The target is a bacterial BioF2-like acetyltransferase domain-containing protein. Its site is an extended surface of helices, strands and loops, mixing aromatic, aliphatic and charged side chains.

Target sequence: MTGYLHTKYAESLAELGFPRLLPKSQGWILERKIPGFPYQDAIGCYPLFACKDWNMVCEDLESIDNELVSLAVVTDPFGNYEVEDLNQCFNHKVIPFKEHFIVDLTSPLDTFISSHHRRYIRKALQDVQVEKCQDPMQSILDWIELYNVLIERHNIRGISAFSQQSFINQLQVPGLFMFRAVHQEVTVGINLWYVHSNVGYYHLGAYSDLGYQLRASFALFWSAIEYFSDIKLRWLNLGAGAGLKGTETDGLSRFKEGWSTGTRTAYFCCHIFDPRKYTQIMNEKDIPATEYFPAYRKGEFK

Starting binder sequence: GYSLEQLLPEMLNTLEQMKEAVDEYKEEVKDSNSKQAKKDLAEIKAEYKEYKAKMQTLVQQYIAKQQ

Here is the predicted structure of the unmutated complex.
Amino acid sequence: MTGYLHTKYAESLAELGFPRLLPKSQGWILERKIPGFPYQDAIGCYPLFACKDWNMVCEDLESIDNELVSLAVVTDPFGNYEVEDLNQCFNHKVIPFKEHFIVDLTSPLDTFISSHHRRYIRKALQDVQVEKCQDPMQSILDWIELYNVLIERHNIRGISAFSQQSFINQLQVPGLFMFRAVHQEVTVGINLWYVHSNVGYYHLGAYSDLGYQLRASFALFWSAIEYFSDIKLRWLNLGAGAGLKGTETDGLSRFKEGWSTGTRTAYFCCHIFDPRKYTQIMNEKDIPATEYFPAYRKGEFK
Amino acid sequence: GYSLEQLLPEMLNTLEQMKEAVDEYKEEVKDSNSKQAKKDLAEIKAEYKEYKAKMQTLVQQYIAKQQ
């Protein structure tokens, strides 16, 4: 068990909800109190729900019974399931959520990385050196500093996506790979990846202003892709596009096409364990019909 | 359903990647001055602005609800 499937990763998300192991599938969910009620619901982990045995998800959901009101997850696109299996397990809704851009590492790197990206990779490597960190925790302060620059760049004051303790835990998850871009002995960018089985997942990245000027992201992605190819990893998951307005292709998606060989679908899966409590909450909150799930949490985010 | 705390990492990661794309297309316009490069830049800049505004709106709504 490594990466997004590991206990320590789920524990790093404890500020989002209480981690609960599904014992047969070996996936993690985050339990949450439902404000105003003595009940709980759950969500999958950020950014996706992954598990060891997808064939056992149905049995795990049945075993929860009415202990929780509802569950929503976004599936790992590399999970060993078919959509039909998800529809049999999740009783409320299974829909396409986003297309994740993927790399088939059996493809020669120069056949799928666009000529534009290759040009900027070459430019970046003239100015930065990339290293794979043998001990990611030695770079924890650089990572936190770069991530704080990201927060301030986007004017998100008073809210932190991850605490310092969450990052301390995230950097100690088995299967974490950290790549660091250095210019004149200064860290200008860091990318984080999780590896589980034969798949590498791009997790997070952060850069200084100088890192942007020097195109550190291009050097970091190239170096990671090259490294994972060299160690014979089979697949990479580069994540999704922006998802604006439901179009199939946006500008970020076209940018990611220049790094990838194809896509895989992530699914949004919804389950209602206790229809009576679900209805009680809906009635007491006077929630109109909605496509949001769980509907009783509509208004927490619009 | 997702809370802001669960959405924020996804939105920040997306914004960072859009910033990378903006900077690449700015350089492409300088290098080629092509019609396609200008179109690509205009598109990603508009999307970046829209996504950032959406995130800032959600954050403001979250902060207001805590007061």

The 67-residue minibinder lays two helices against this site. All structures and binding effects here are predictions from computer-generated interfaces, not measurements. Each mutant is made from, and compared with, the best design so far, called the parent.

Is the D31P, Y62Q mutant an improvement over the parent for binding the target?

Result: No, it is predicted to be a large step backward. In the parent, Asp31 forms salt bridges with target Arg119 and Lys123, while Tyr62 rests on target Ile159. Proline removes the charge and may distort the first helix, and glutamine removes an aromatic ring from the second. The mutant cannot be placed reliably on the target, so either could be responsible. Both are dropped.

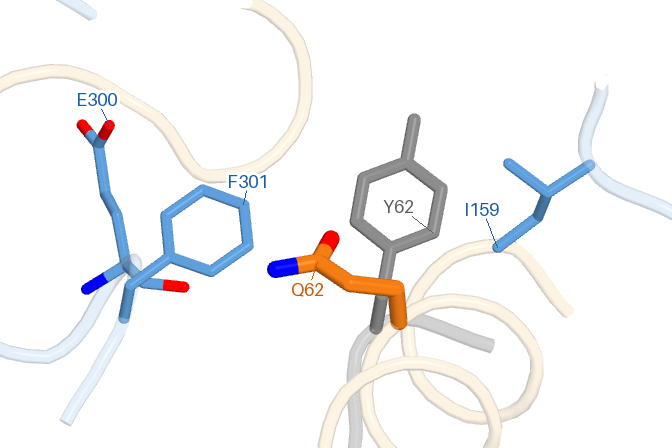
Y62Q near target Ile159, Glu300 and Phe301, with the mutant laid onto the parent's pose, the old side chain gray, the new one orange and target residues blue. These views use one predicted model apiece and draw its polar contacts as dashes; the text counts only contacts that most of the models share.

Could you tell me whether K19Q with Y51M improves the binder's affinity?

Result: Yes, predicted affinity improves. Gln19, in the first helix, keeps lysine's contact with target Tyr212, and Met51, in the second, keeps tyrosine's contacts with target Ala242 and Leu244. Flexible methionine may fit that nonpolar patch better, but the unchanged partners do not explain the gain. This mutant becomes the parent.

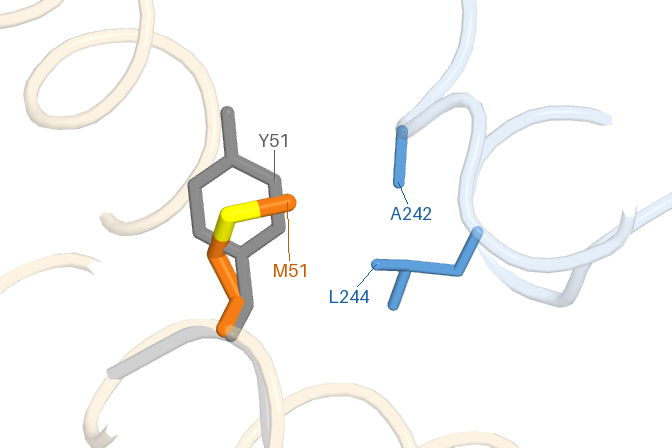
Y51M beside target Ala242 and Leu244.

What do E10M and V59Q together do to affinity?

Result: They lower predicted affinity, and the parent stays. In the first helix, Met10 still touches target Tyr46 but gives up glutamate's hydrogen bonds to it and a salt bridge with target Lys98. In the second, Gln59 meets target Ile156 and Ile159 as valine does. Losing polar contacts with little in return may be the cost here, though neither substitution is tested alone.

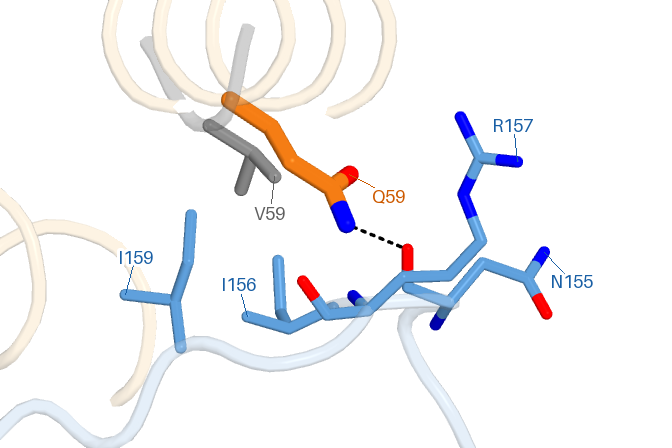
V59Q among target Asn155, Ile156, Arg157 and Ile159.

Following L12P and E20A, how does the binder compare with the parent?

Result: It is predicted to bind far worse and is discarded. Pro12 retains leucine's contacts with target Leu150 and Ile156 and adds Ile151, but proline lacks the backbone NH that a helix needs and probably disrupts the first helix. Farther along, Ala20 loses glutamate's hydrogen bond to target Ser217 and scarcely reaches the surface, which may also matter.

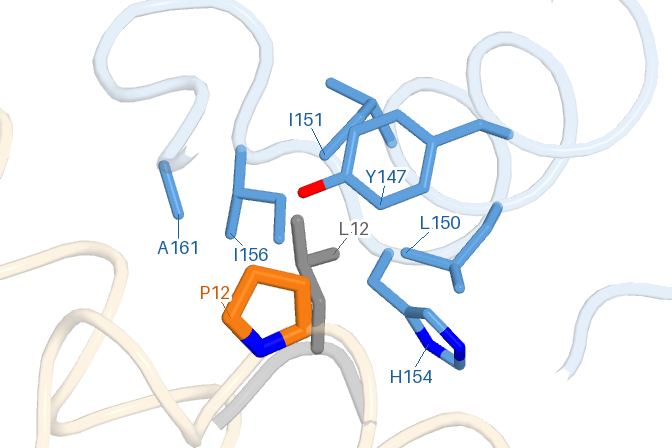
L12P with target Leu150, Ile151, His154 and Ile156.

Tell me whether G1V with E27P affects binding.

Result: It seems to: modelled binding weakens sharply, so neither is kept. At the binder's tip, Val1 leans on target Tyr292, whereas glycine only grazes target Phe97 and Phe268. Pro27 stays against target Tyr120 but loses glutamate's salt bridge with target Arg215. That loss and a proline within the first helix are plausible causes, although valine may contribute.

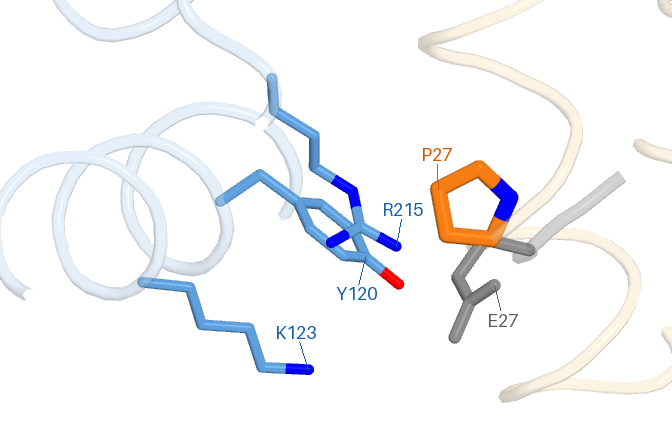
E27P near target Tyr120, Lys123 and Arg215.

Is the P9L, E10M mutant a stronger binder?

Result: Yes, it is predicted to be stronger. Leu9 keeps proline's contacts with target Tyr46, Ala161 and Phe162 and also reaches target Leu16. Met10 forfeits the salt bridge with target Lys98 but retains packing and a backbone hydrogen bond with target Tyr46. Fuller nonpolar packing and a more regular first helix may outweigh the lost charge pair. The credit belongs to the two substitutions jointly, and both enter the parent.

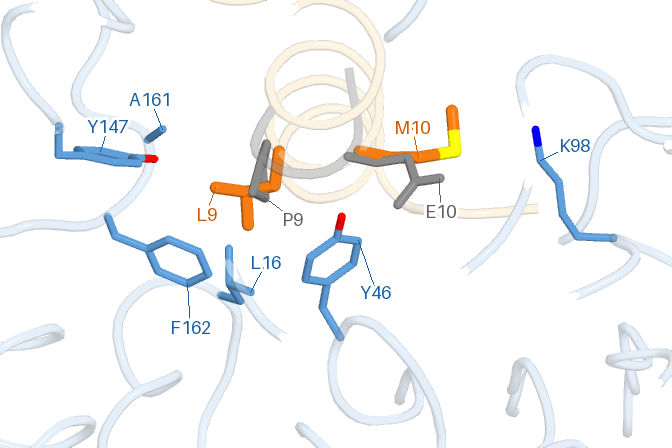
P9L and E10M with target Leu16, Tyr46, Lys98, Ala161 and Phe162.

Is the E16L, E43H mutant an improvement over the parent?

Result: No, it is a large predicted setback and is set aside. The parent's Glu16 hydrogen-bonds to target His154 and Tyr212, which leucine's side chain cannot do. Its Glu43 pairs with target Arg254, an attraction that histidine is unlikely to replace. These losses may explain the drop, but the mutant has no dependable modelled position to check.

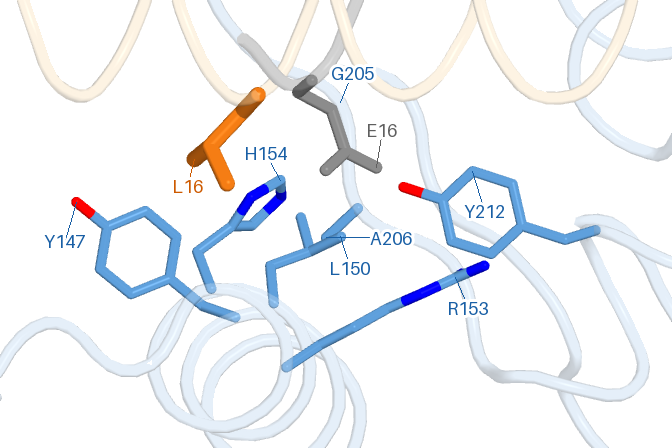
E16L among target Leu150, Arg153, His154 and Tyr212.

Could you say whether G1E with Q56I improves affinity?

Result: No, computed affinity drops steeply, and the parent stands. Its Gly1 makes a backbone-to-backbone hydrogen bond with target Phe293, while Gln56, in the second helix, just brushes target Asn155. Glutamate may fit poorly among the aromatic residues around the tip, but the mutant's placement is too uncertain to assign a cause.

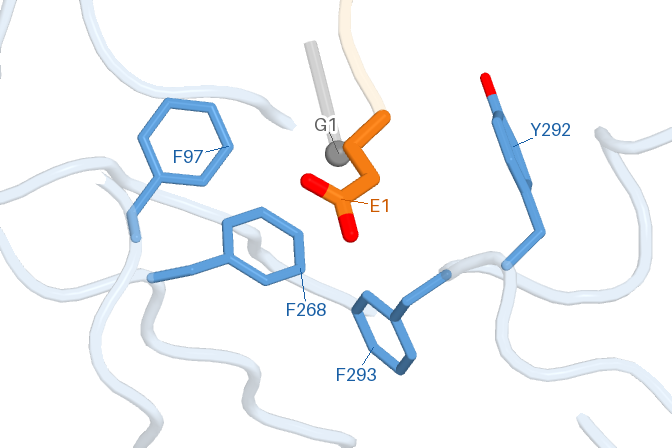
G1E near target Phe97, Phe268, Tyr292 and Phe293.

What does G1S alone do to affinity?

Result: It lowers predicted affinity, so glycine stays. Ser1 lies against target Tyr292 instead of bonding to the backbone of target Phe293, and binder Gln61 loses its hydrogen bond to the backbone of target Lys302. Taken with the valine and glutamate mutants, this suggests that the tip suits glycine's small size and backbone freedom.

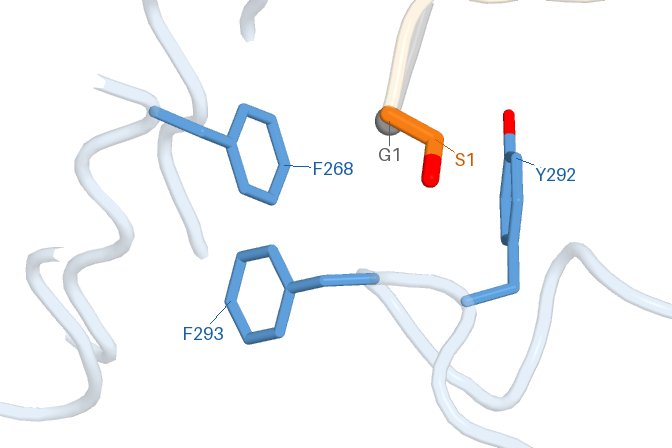
G1S beside target Phe268, Tyr292 and Phe293.

Following Q6K and M18T, how does binding compare with the parent's?

Result: It is predicted to be far worse, and both are dropped. In the parent's first helix, Gln6 hydrogen-bonds to the backbone of target Gly44 and touches target Tyr46, while Met18 meets target Leu252. Lysine may not reproduce the amide's bond, and threonine is shorter than methionine and less suited to helices. With no trustworthy model of this complex, both explanations are tentative.

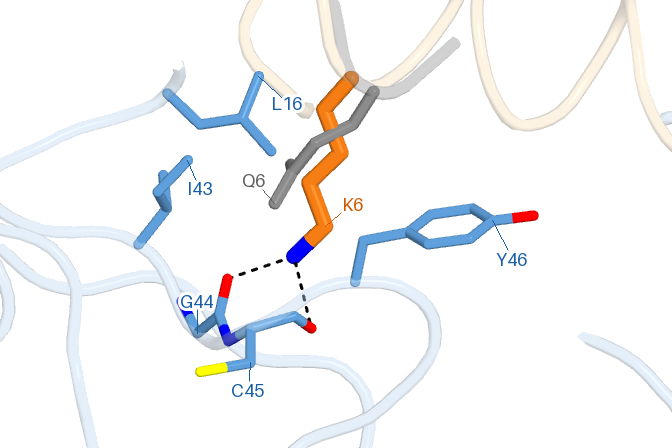
Q6K near target Leu16, Ile43, Gly44 and Tyr46.

Tell me whether E28D affects binding.

Result: It doesn't appear to: predicted binding is about the same. Late in the first helix, Asp28 keeps glutamate's packing and hydrogen bond with target His116, but trades a salt bridge with target Arg119 for hydrogen bonds with target Tyr120. The exchange may roughly balance. The parent keeps Glu28.

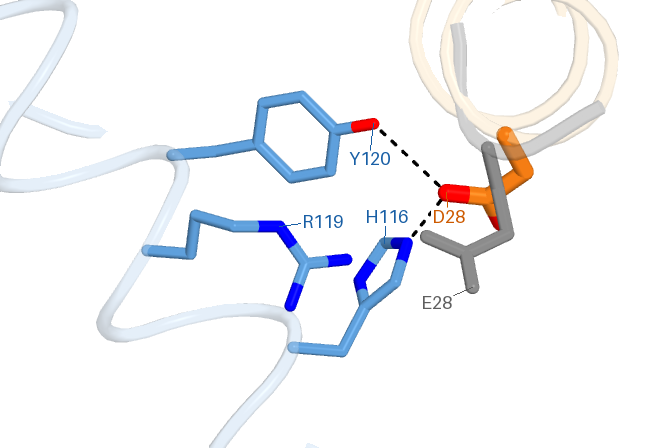
E28D with target His116, Arg119 and Tyr120.

Is the E43P mutant a stronger binder?

Result: No, it is predicted to be weaker and is not kept. Pro43 only skims target Lys245 and Arg254, losing glutamate's salt bridge with the latter, and may strain the second helix. Hydrogen bonds also shift around binder Glu16 and Glu20, so the cost may not be purely local.

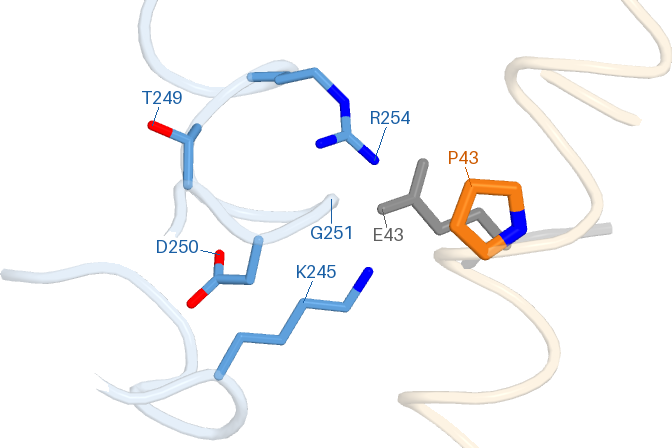
E43P near target Lys245, Asp250 and Arg254.

Is the K52L mutant an improvement over the parent?

Result: No, its predicted binding is on par. Lys52, in the second helix, makes only glancing contact with target Arg153, His154 and Asn155, and leucine is similarly marginal against target His154 and Ile156. The position probably lies too far out for this swap to matter. Lysine stays.

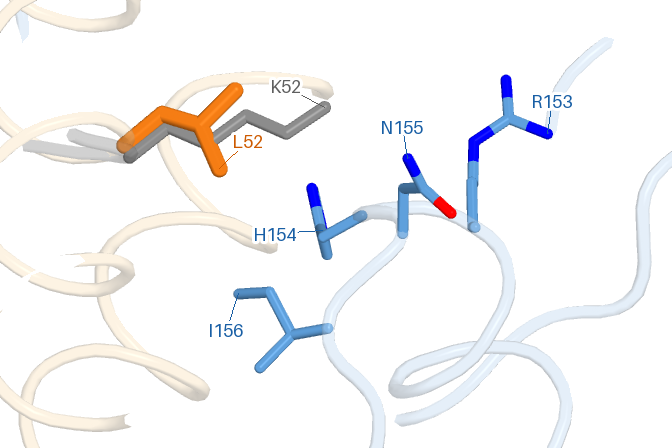
K52L beside target Arg153, His154, Asn155 and Ile156.

Could you tell me whether V59Q alone improves affinity?

Result: Yes, predicted affinity improves, and the substitution is kept. Where valine touches only target Ile159, Gln59 lies along target Ile156 and Arg157 and hydrogen-bonds to the backbone of target Asn155 and Arg157. These bonds plausibly supply the gain, though contacts also shift elsewhere. They are absent from the earlier E10M, V59Q mutant, which suggests that glutamine's value depends on the surrounding sequence.

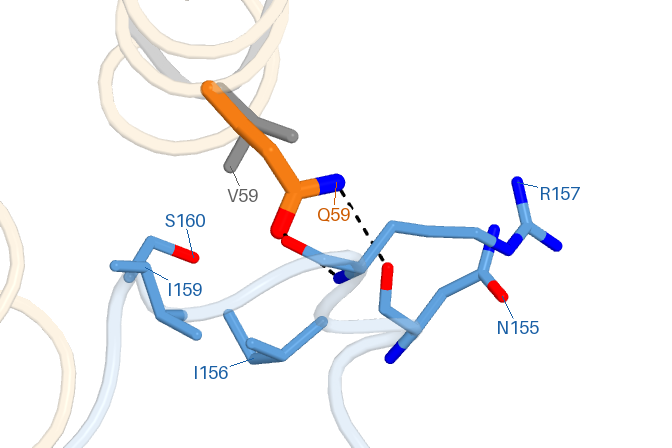
V59Q with target Asn155, Ile156, Arg157 and Ile159.

The best design overall carries P9L, E10M, K19Q, Y51M and V59Q. Its interface is modelled with confidence, and it is predicted to bind far better than the starting binder.

Final sequence: GYSLEQLLLMMLNTLEQMQEAVDEYKEEVKDSNSKQAKKDLAEIKAEYKEMKAKMQTLQQQYIAKQQ

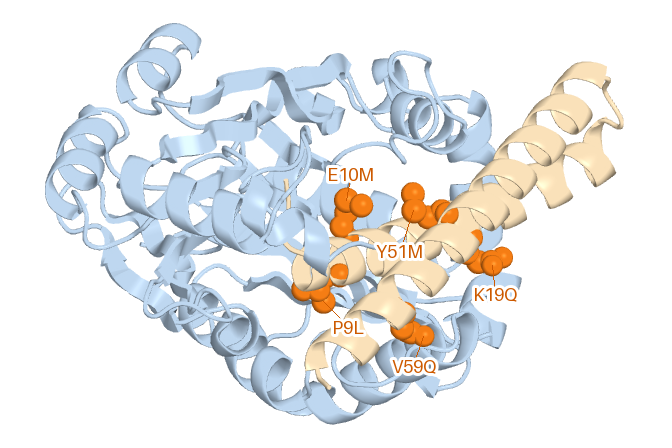
The whole final complex, with the target pale blue, the binder pale orange and side chains that differ from the start as orange spheres.

The predictions favor nonpolar side chains on the target's hydrophobic patches: Leu9 and Met10 around target Tyr46, Leu12 against target Leu150 and Ile156, and Met18 and Met51 near target Ala242. Where the target's loops offer backbone groups, they favor glutamine, at binder position 59 and probably 6. They also favor keeping acids opposite polar and basic residues: Glu16 and Glu20 near target Tyr212 and Ser217, Glu28 and Asp31 near target Arg119, and Glu43 near target Arg254. Many of these preferences rest on paired substitutions and are therefore less certain.

Binder position 28 accepts either acid, and position 52 accepts lysine or leucine. The predictions argue against adding a side chain to Gly1, putting proline into either helix, or removing polar contacts without gaining something in return.